Designing a minibinder against the toxin YoeB

A leucine on a short helix, flanked by a proline and a glutamate, is the landmark of this site on the toxin YoeB from Candidatus Collierbacteria. All structures and effects on binding described here were predicted by a model, and none was tested at the bench.

Target sequence: MFTILPIDPEVIDQAKKHNLSKKFQKCCDLIVTNIVHPSLNVELMKPKQLEIYSFRIDRKYRALFLYQDNKQAIEIVAITVHYH

Starting binder, 92 residues: ESIPEEALFAMSELIEVLAEYARALASGDDEEEAESLKRRIEEIADLIIDLLEGDDPEEFSRIVRVLKKVAERKGIEGPFPEVYQRLKEHLD

Modelled complex:
């Protein structure tokens, strides 16, 4: 079970700008219960040394996040377009 | 609206050099090495600015914010405020 650190207002604003608020909240609820749920499609981004991970919001958008030291909490840092 | 891969690779290099700089400052024995690392930090910051030069100041702000969070997560504190200020100066 994972905790999400308080989400920076700038990330919330990014979700609103792209009409993702409902989908983003659904992803956050899912992370709390099962971060390995297949629909989240968690990936380690390149370069791996930064330890930046992402989860899927929809076909176009992903959220970037960092694990905290205890790996039971995450900090969501940005929403970005999924690159093909 | 995606974060450019080149910027992420430059951020990775910047994080490594910031860590080296912090260690050099803590040892205090080699001021020439610390000055050389500071110059490399400024070169990498200029590269990041060049990669983000264009039409989307929101993307630049997003990259700087992500860089700050990654540095904090890795415990790098000392020189990062100076790098952040240099990056902001080029946003106008």

That leucine is the target's L50. At the start, binder helix 1 rested against it and P47, while the binder's N-terminus touched target V81. Binder helix 3 crossed target I52, L66, V77 and A78, with salt bridges around the edges. Every substitution below was made in the binder, on the running best.

1. L8->P was far inferior to the starting design by the score. L8 had rested on target L50, and the variant could not be placed reliably on the target. Proline is shorter and lacks a backbone NH, so it probably cost both hydrophobic contact and helix stability.

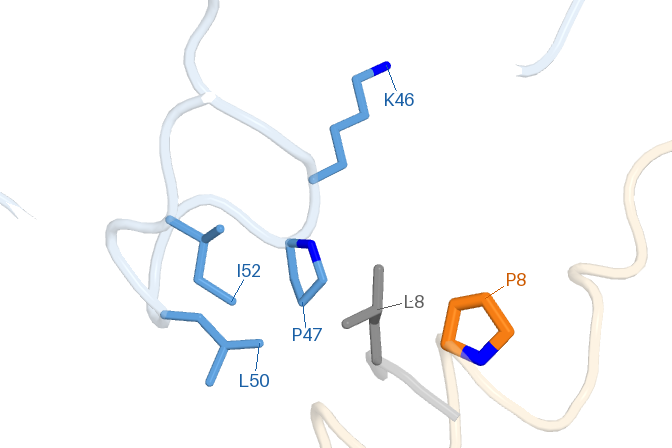
L8->P laid onto the earlier pose near target P47 and L50, with the old side chain gray, the new one orange and target residues blue. The close-ups each come from a single predicted structure, whose polar contacts are dashed; some don't hold up in repeat predictions, and the text doesn't count them.

2. M11->S with K74->R was computed to be strongly unfavorable. M11 had grazed target L50, while K74 had touched L50, hydrogen-bonded to the Q49 backbone and paired with E51. No dependable complex emerged, and the blame could not be divided between the substitutions.

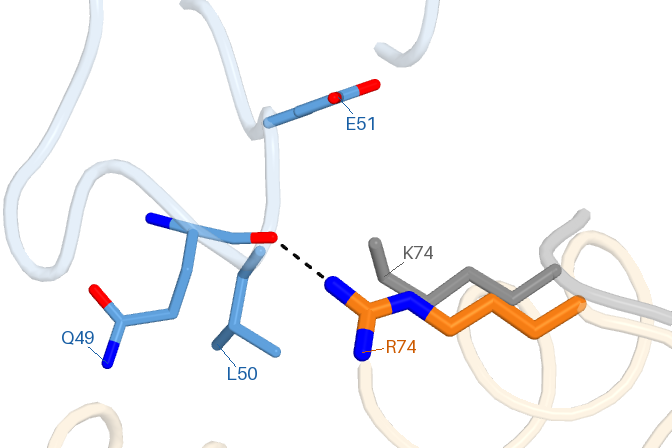
K74->R beside target Q49, L50 and E51.

3. K74->H with K88->L was superior by the score and became the running best. H74 gave up lysine's salt bridge, instead lying against target L50 and E51 and hydrogen-bonding to the L50 backbone. A compact polar ring may suit this spot, where a greasy side chain adjoins exposed backbone. Position 88 had no lasting target contact, though its share was not isolated. Elsewhere, binder R62 gained contact with target Q14, and binder R65 left target D8.

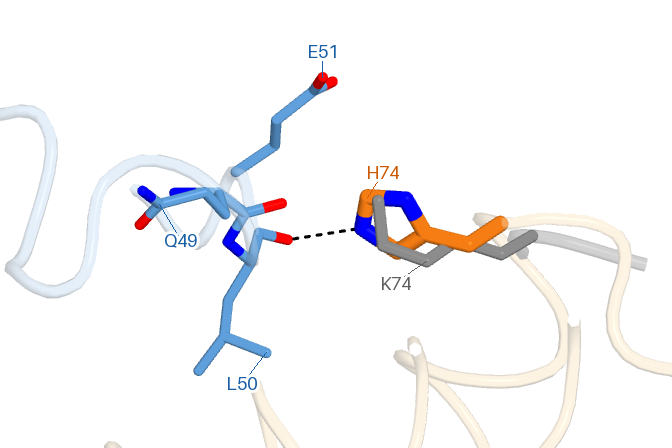
K74->H beside target Q49, L50 and E51.

4. F9->A was computed to be unfavorable. The phenylalanine ring had covered target P47, which alanine hardly reached. Proline offers a nonpolar face, and a methyl group was probably too small to use it.

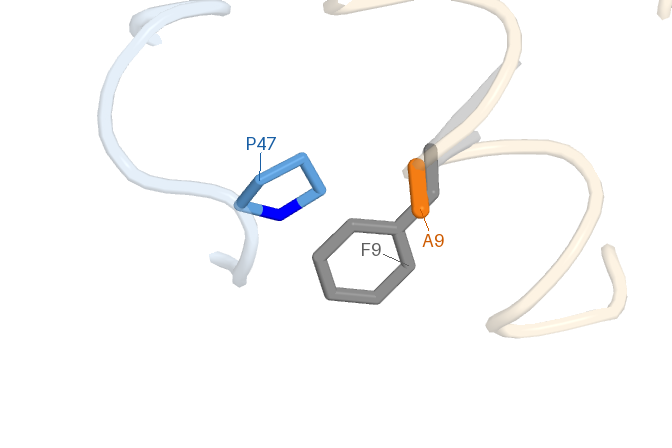
F9->A next to target P47.

5. R65->Q was inferior by the score. In the running best, R65 lay against target E10 and formed a salt bridge with it, whereas glutamine only brushed E10. Losing both reach and positive charge is the likely explanation.

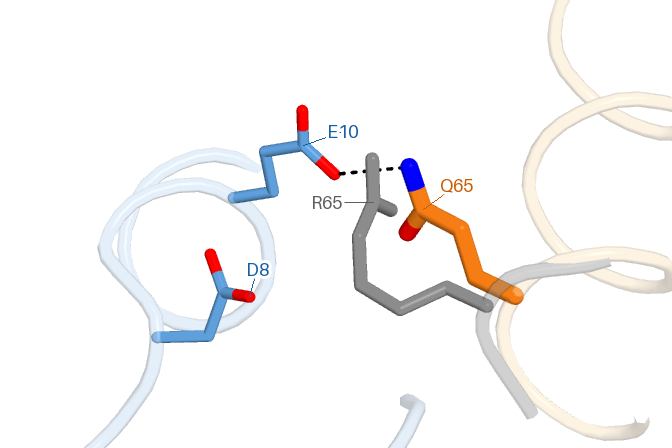
R65->Q near target D8 and E10.

6. E5->P, D56->S and R73->H together were computed to be favorable, and all three were carried forward. P5 met target Y83, where glutamate had made no stable contact, and position 56 stayed out of the interface. H73 kept arginine's hydrogen bond to the target's Y67 backbone, traded the E51 salt bridge for a hydrogen bond, and added packing on L66. Histidine can serve polar and nonpolar neighbors at once, although this variant alone could not assign the credit.

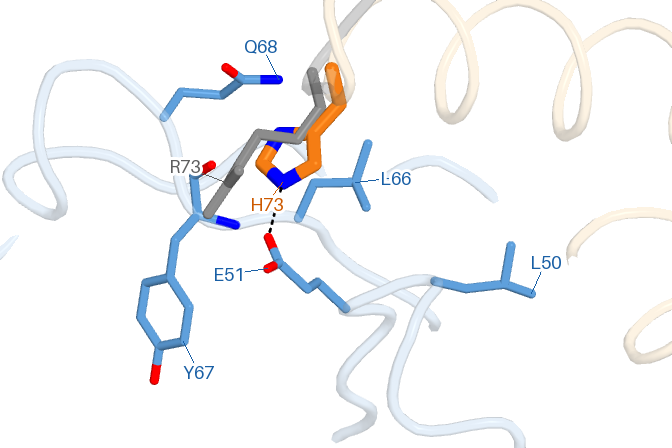
R73->H among target E51, L66 and Y67.

7. L8->Y, F9->K and R65->K scored as far inferior to the running best. The original residues had contacted target L50, P47 and E10, respectively, and the variant had no trustworthy placement. Tyrosine may have crowded L50, and lysine may have been a poor cover for P47, but neither effect was separated from the change at 65.

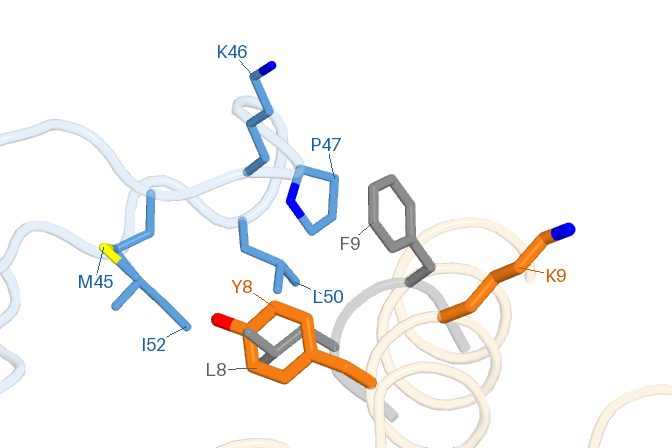
L8->Y and F9->K laid onto the earlier pose near target P47, L50 and I52.

8. P5->E left the score essentially unchanged, so the running best kept P5. Restoring glutamate removed the contact with target Y83 at no evident cost. This suggests that the gain in variant 6 came from H73, S56 or both.

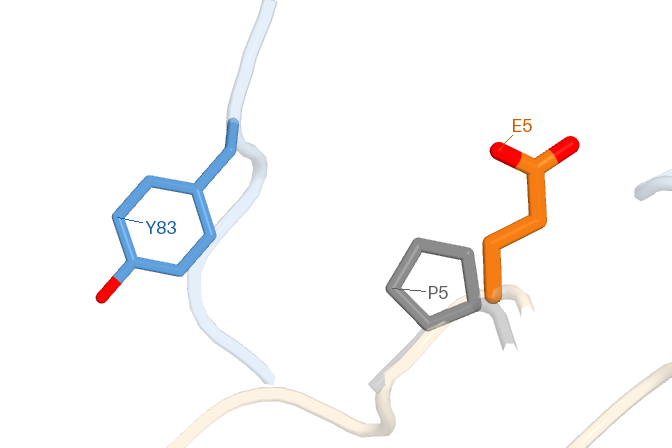
P5->E next to target Y83.

9. E1->T, S2->Y and I3->S were computed to be highly unfavorable as a set. E1 had hydrogen-bonded to target H18, S2 had touched target Y83, and the I3 backbone had hydrogen-bonded to Y83. Afterward, only a faint touch between S3 and Y83 remained of these. The N-terminal segment appeared to have lost its hold, despite a new contact between binder R62 and target A78.

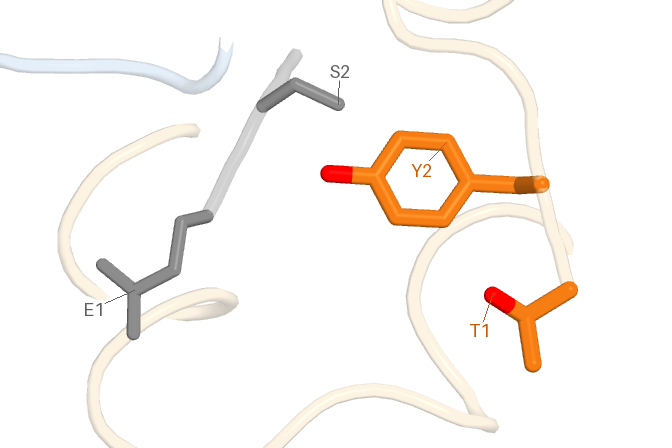
S2->Y and E1->T, with the old binder laid onto the new pose and no target residue close enough to draw.

10. E1->K with R65->P proved far inferior by the score. E1 had engaged target H18 and R65 had rested on target E10, but the model could not settle on a complex for the variant. A proline inside helix 3 could distort much of the binding face, and the charge reversal at position 1 may also have mattered.

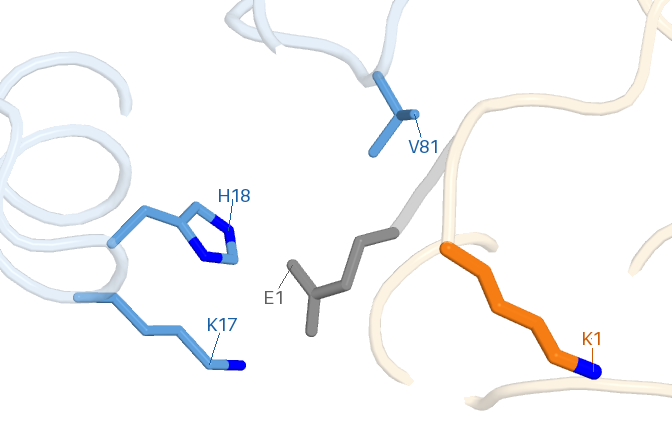
E1->K laid onto the earlier pose near target K17, H18 and V81.

11. F9->L was computed to be about neutral and was not kept. Leucine covered target P47 as phenylalanine had, and binder K69 gained packing on target E75. Set beside the alanine result, this implies that position 9 needed nonpolar bulk but not necessarily a ring.

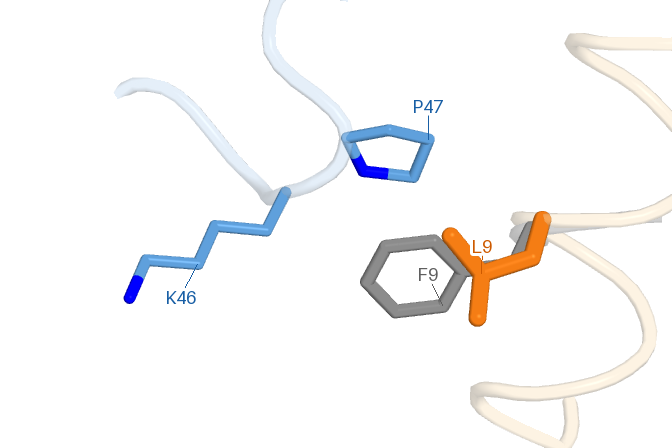
F9->L beside target K46 and P47.

12. E1->H with H73->F was computed to be unfavorable. H1 lost the hydrogen bond to target H18 and only skimmed T80 and V81. F73 lay against target E51, L66 and Q68, but its side chain cannot hydrogen-bond, and the bonds to E51 and the Y67 backbone disappeared. Binder M11 also left target L50, and binder H74 lost a bond to the target's Q49 backbone. Either substitution could have caused the decline.

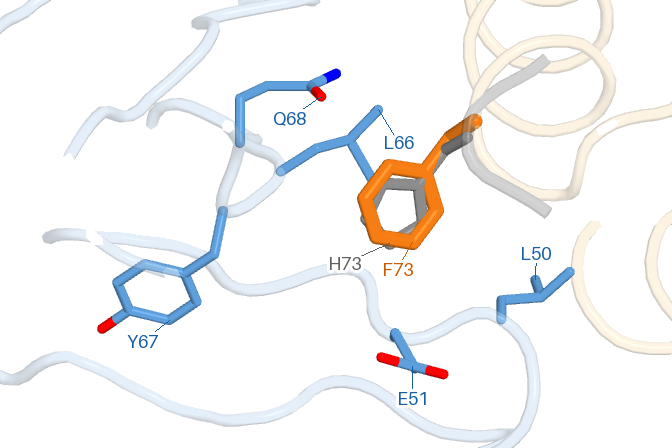
H73->F among target E51, L66, Y67 and Q68.

13. I3->S alone was markedly inferior by the score. The backbone hydrogen bond to target Y83 vanished, as did the contacts of binder M11 with target L50 and binder H74 with target Q49, although binder I15 reached L50. Serine has the same backbone, so isoleucine's side chain probably held the segment in position. This substitution might by itself account for variant 9.

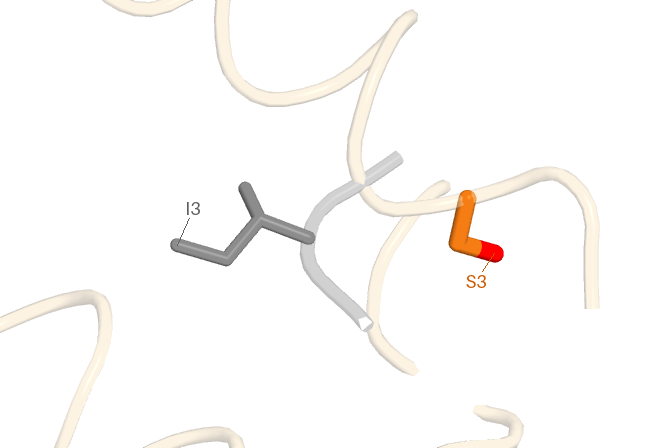
I3->S, with the old binder laid onto the new pose and no target residue near enough to show.

14. R62->M was computed to be favorable and joined the running best. Arginine had touched target Q14 and hydrogen-bonded to the I79 backbone, whereas methionine settled on A78. Binder R65 then hydrogen-bonded to target Q14 and the V77 backbone. A flexible nonpolar chain plausibly suited the small hydrophobic surface at A78 and left room for R65.

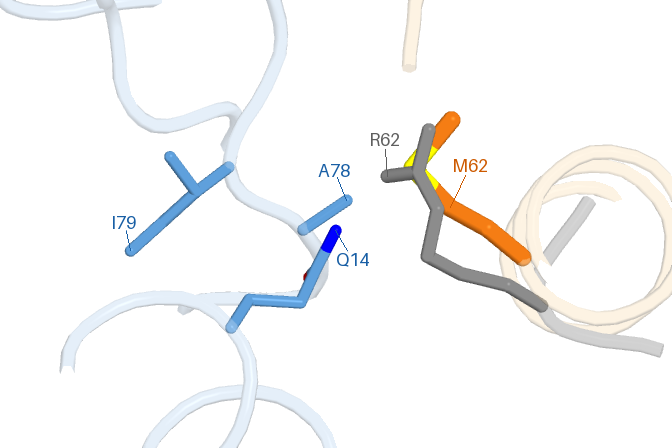
R62->M near target Q14, A78 and I79.

15. By the score, M11->N was far inferior. M11 had been packed against target L50, and with asparagine no convincing complex was found. A short polar side chain is probably a poor partner for that leucine, which would also fit the serine in variant 2.

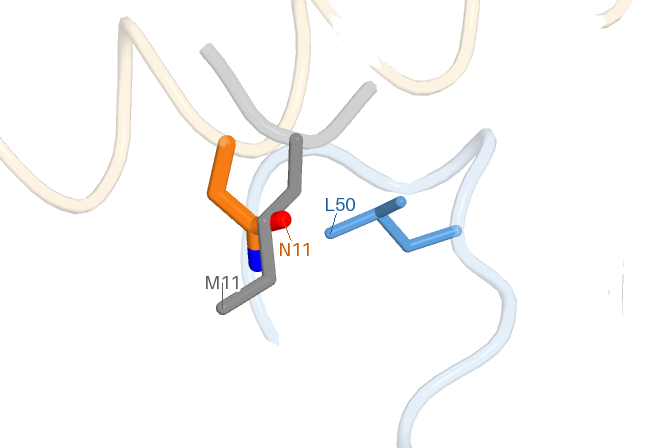
M11->N laid onto the earlier pose beside target L50.

16. F9->Y made little difference to the score, and F9 stayed. Tyrosine also rested on target P47, its hydroxyl bringing no evident benefit. The position again appeared to accept a large side chain with ample nonpolar surface.

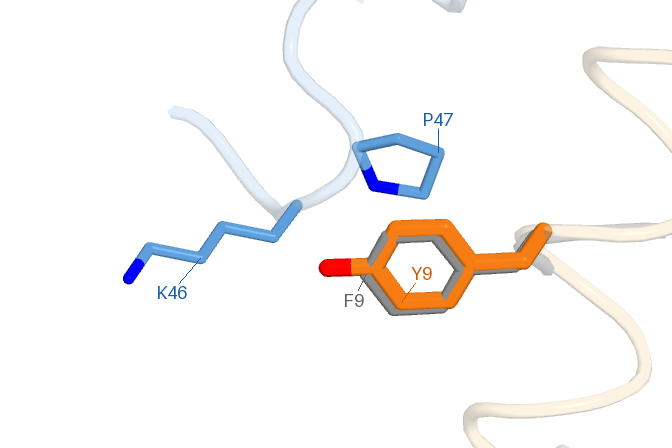
F9->Y beside target K46 and P47.

17. S12->G, G54->K and M62->T together were computed to be strongly unfavorable. S12 had fitted against target P47 and L50, which glycine scarcely touched. T62 exchanged packing on target A78 for a hydrogen bond to Q14, and position 54 remained out of contact. Binder L8 and V70 also lost target L50 and L66, respectively. Glycine may have loosened helix 1, but no single cause was isolated.

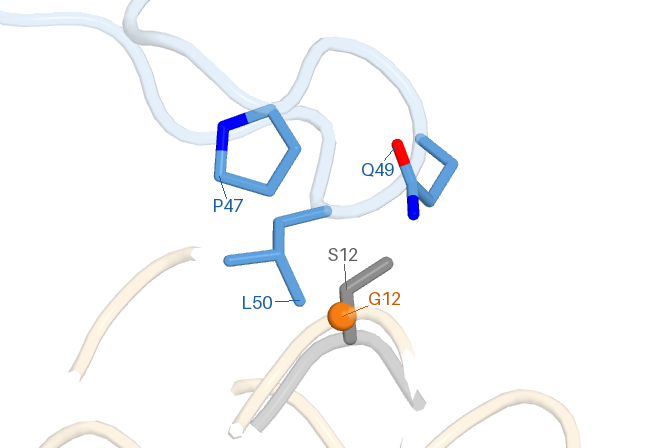
S12->G near target P47, Q49 and L50.

18. H90->V was superior by the score and was retained. Neither residue at this helix 4 position made lasting contact with the target, and binder R65 lost its hydrogen bond to target Q14. The contacts do not explain the gain.

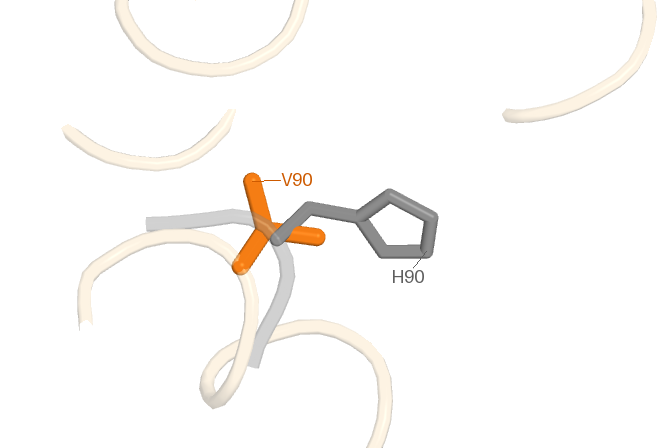
H90->V, with no target residue close enough to draw.

Variant 18 was the best design overall, carrying E5->P, D56->S, R62->M, R73->H, K74->H, K88->L and H90->V. It was far superior to the start by the score, with a confidently predicted interface.

Final binder: ESIPPEALFAMSELIEVLAEYARALASGDDEEEAESLKRRIEEIADLIIDLLEGDSPEEFSMIVRVLKKVAEHHGIEGPFPEVYQRLLEVLD

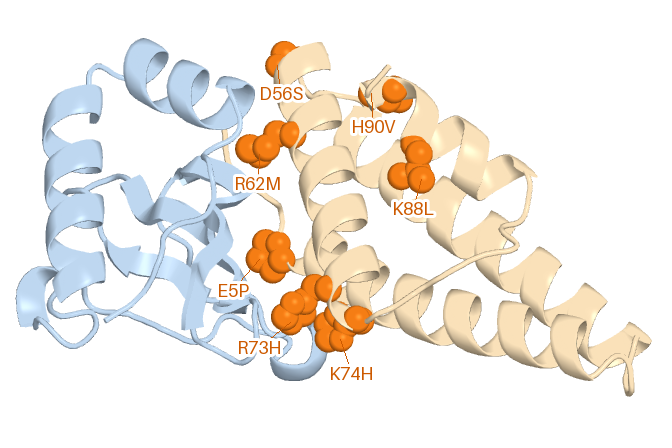
The final complex, with the target pale blue, the binder pale orange and side chains that differ from the start as orange spheres.

The predictions favor a binder that surrounds target L50, here with the nonpolar L8, M11 and V70 and the small S12. They favor a large, mostly nonpolar side chain at binder position 9 over target P47, and methionine at 62 on target A78. Histidines at 73 and 74 combined packing with hydrogen bonds around target E51 and the nearby backbone, though each arrived alongside other substitutions. Binder I3 appeared to secure the N-terminus against target Y83.

At the rim, the predictions favor arginine at 65 near target E10. Binder E58 also paired with target K17, and binder K69 with target D8 and E75, but neither was varied. They argue against short polar residues at binder positions 3 and 11, alanine at 9, glutamine at 65, and proline at 8 or, less certainly, 65.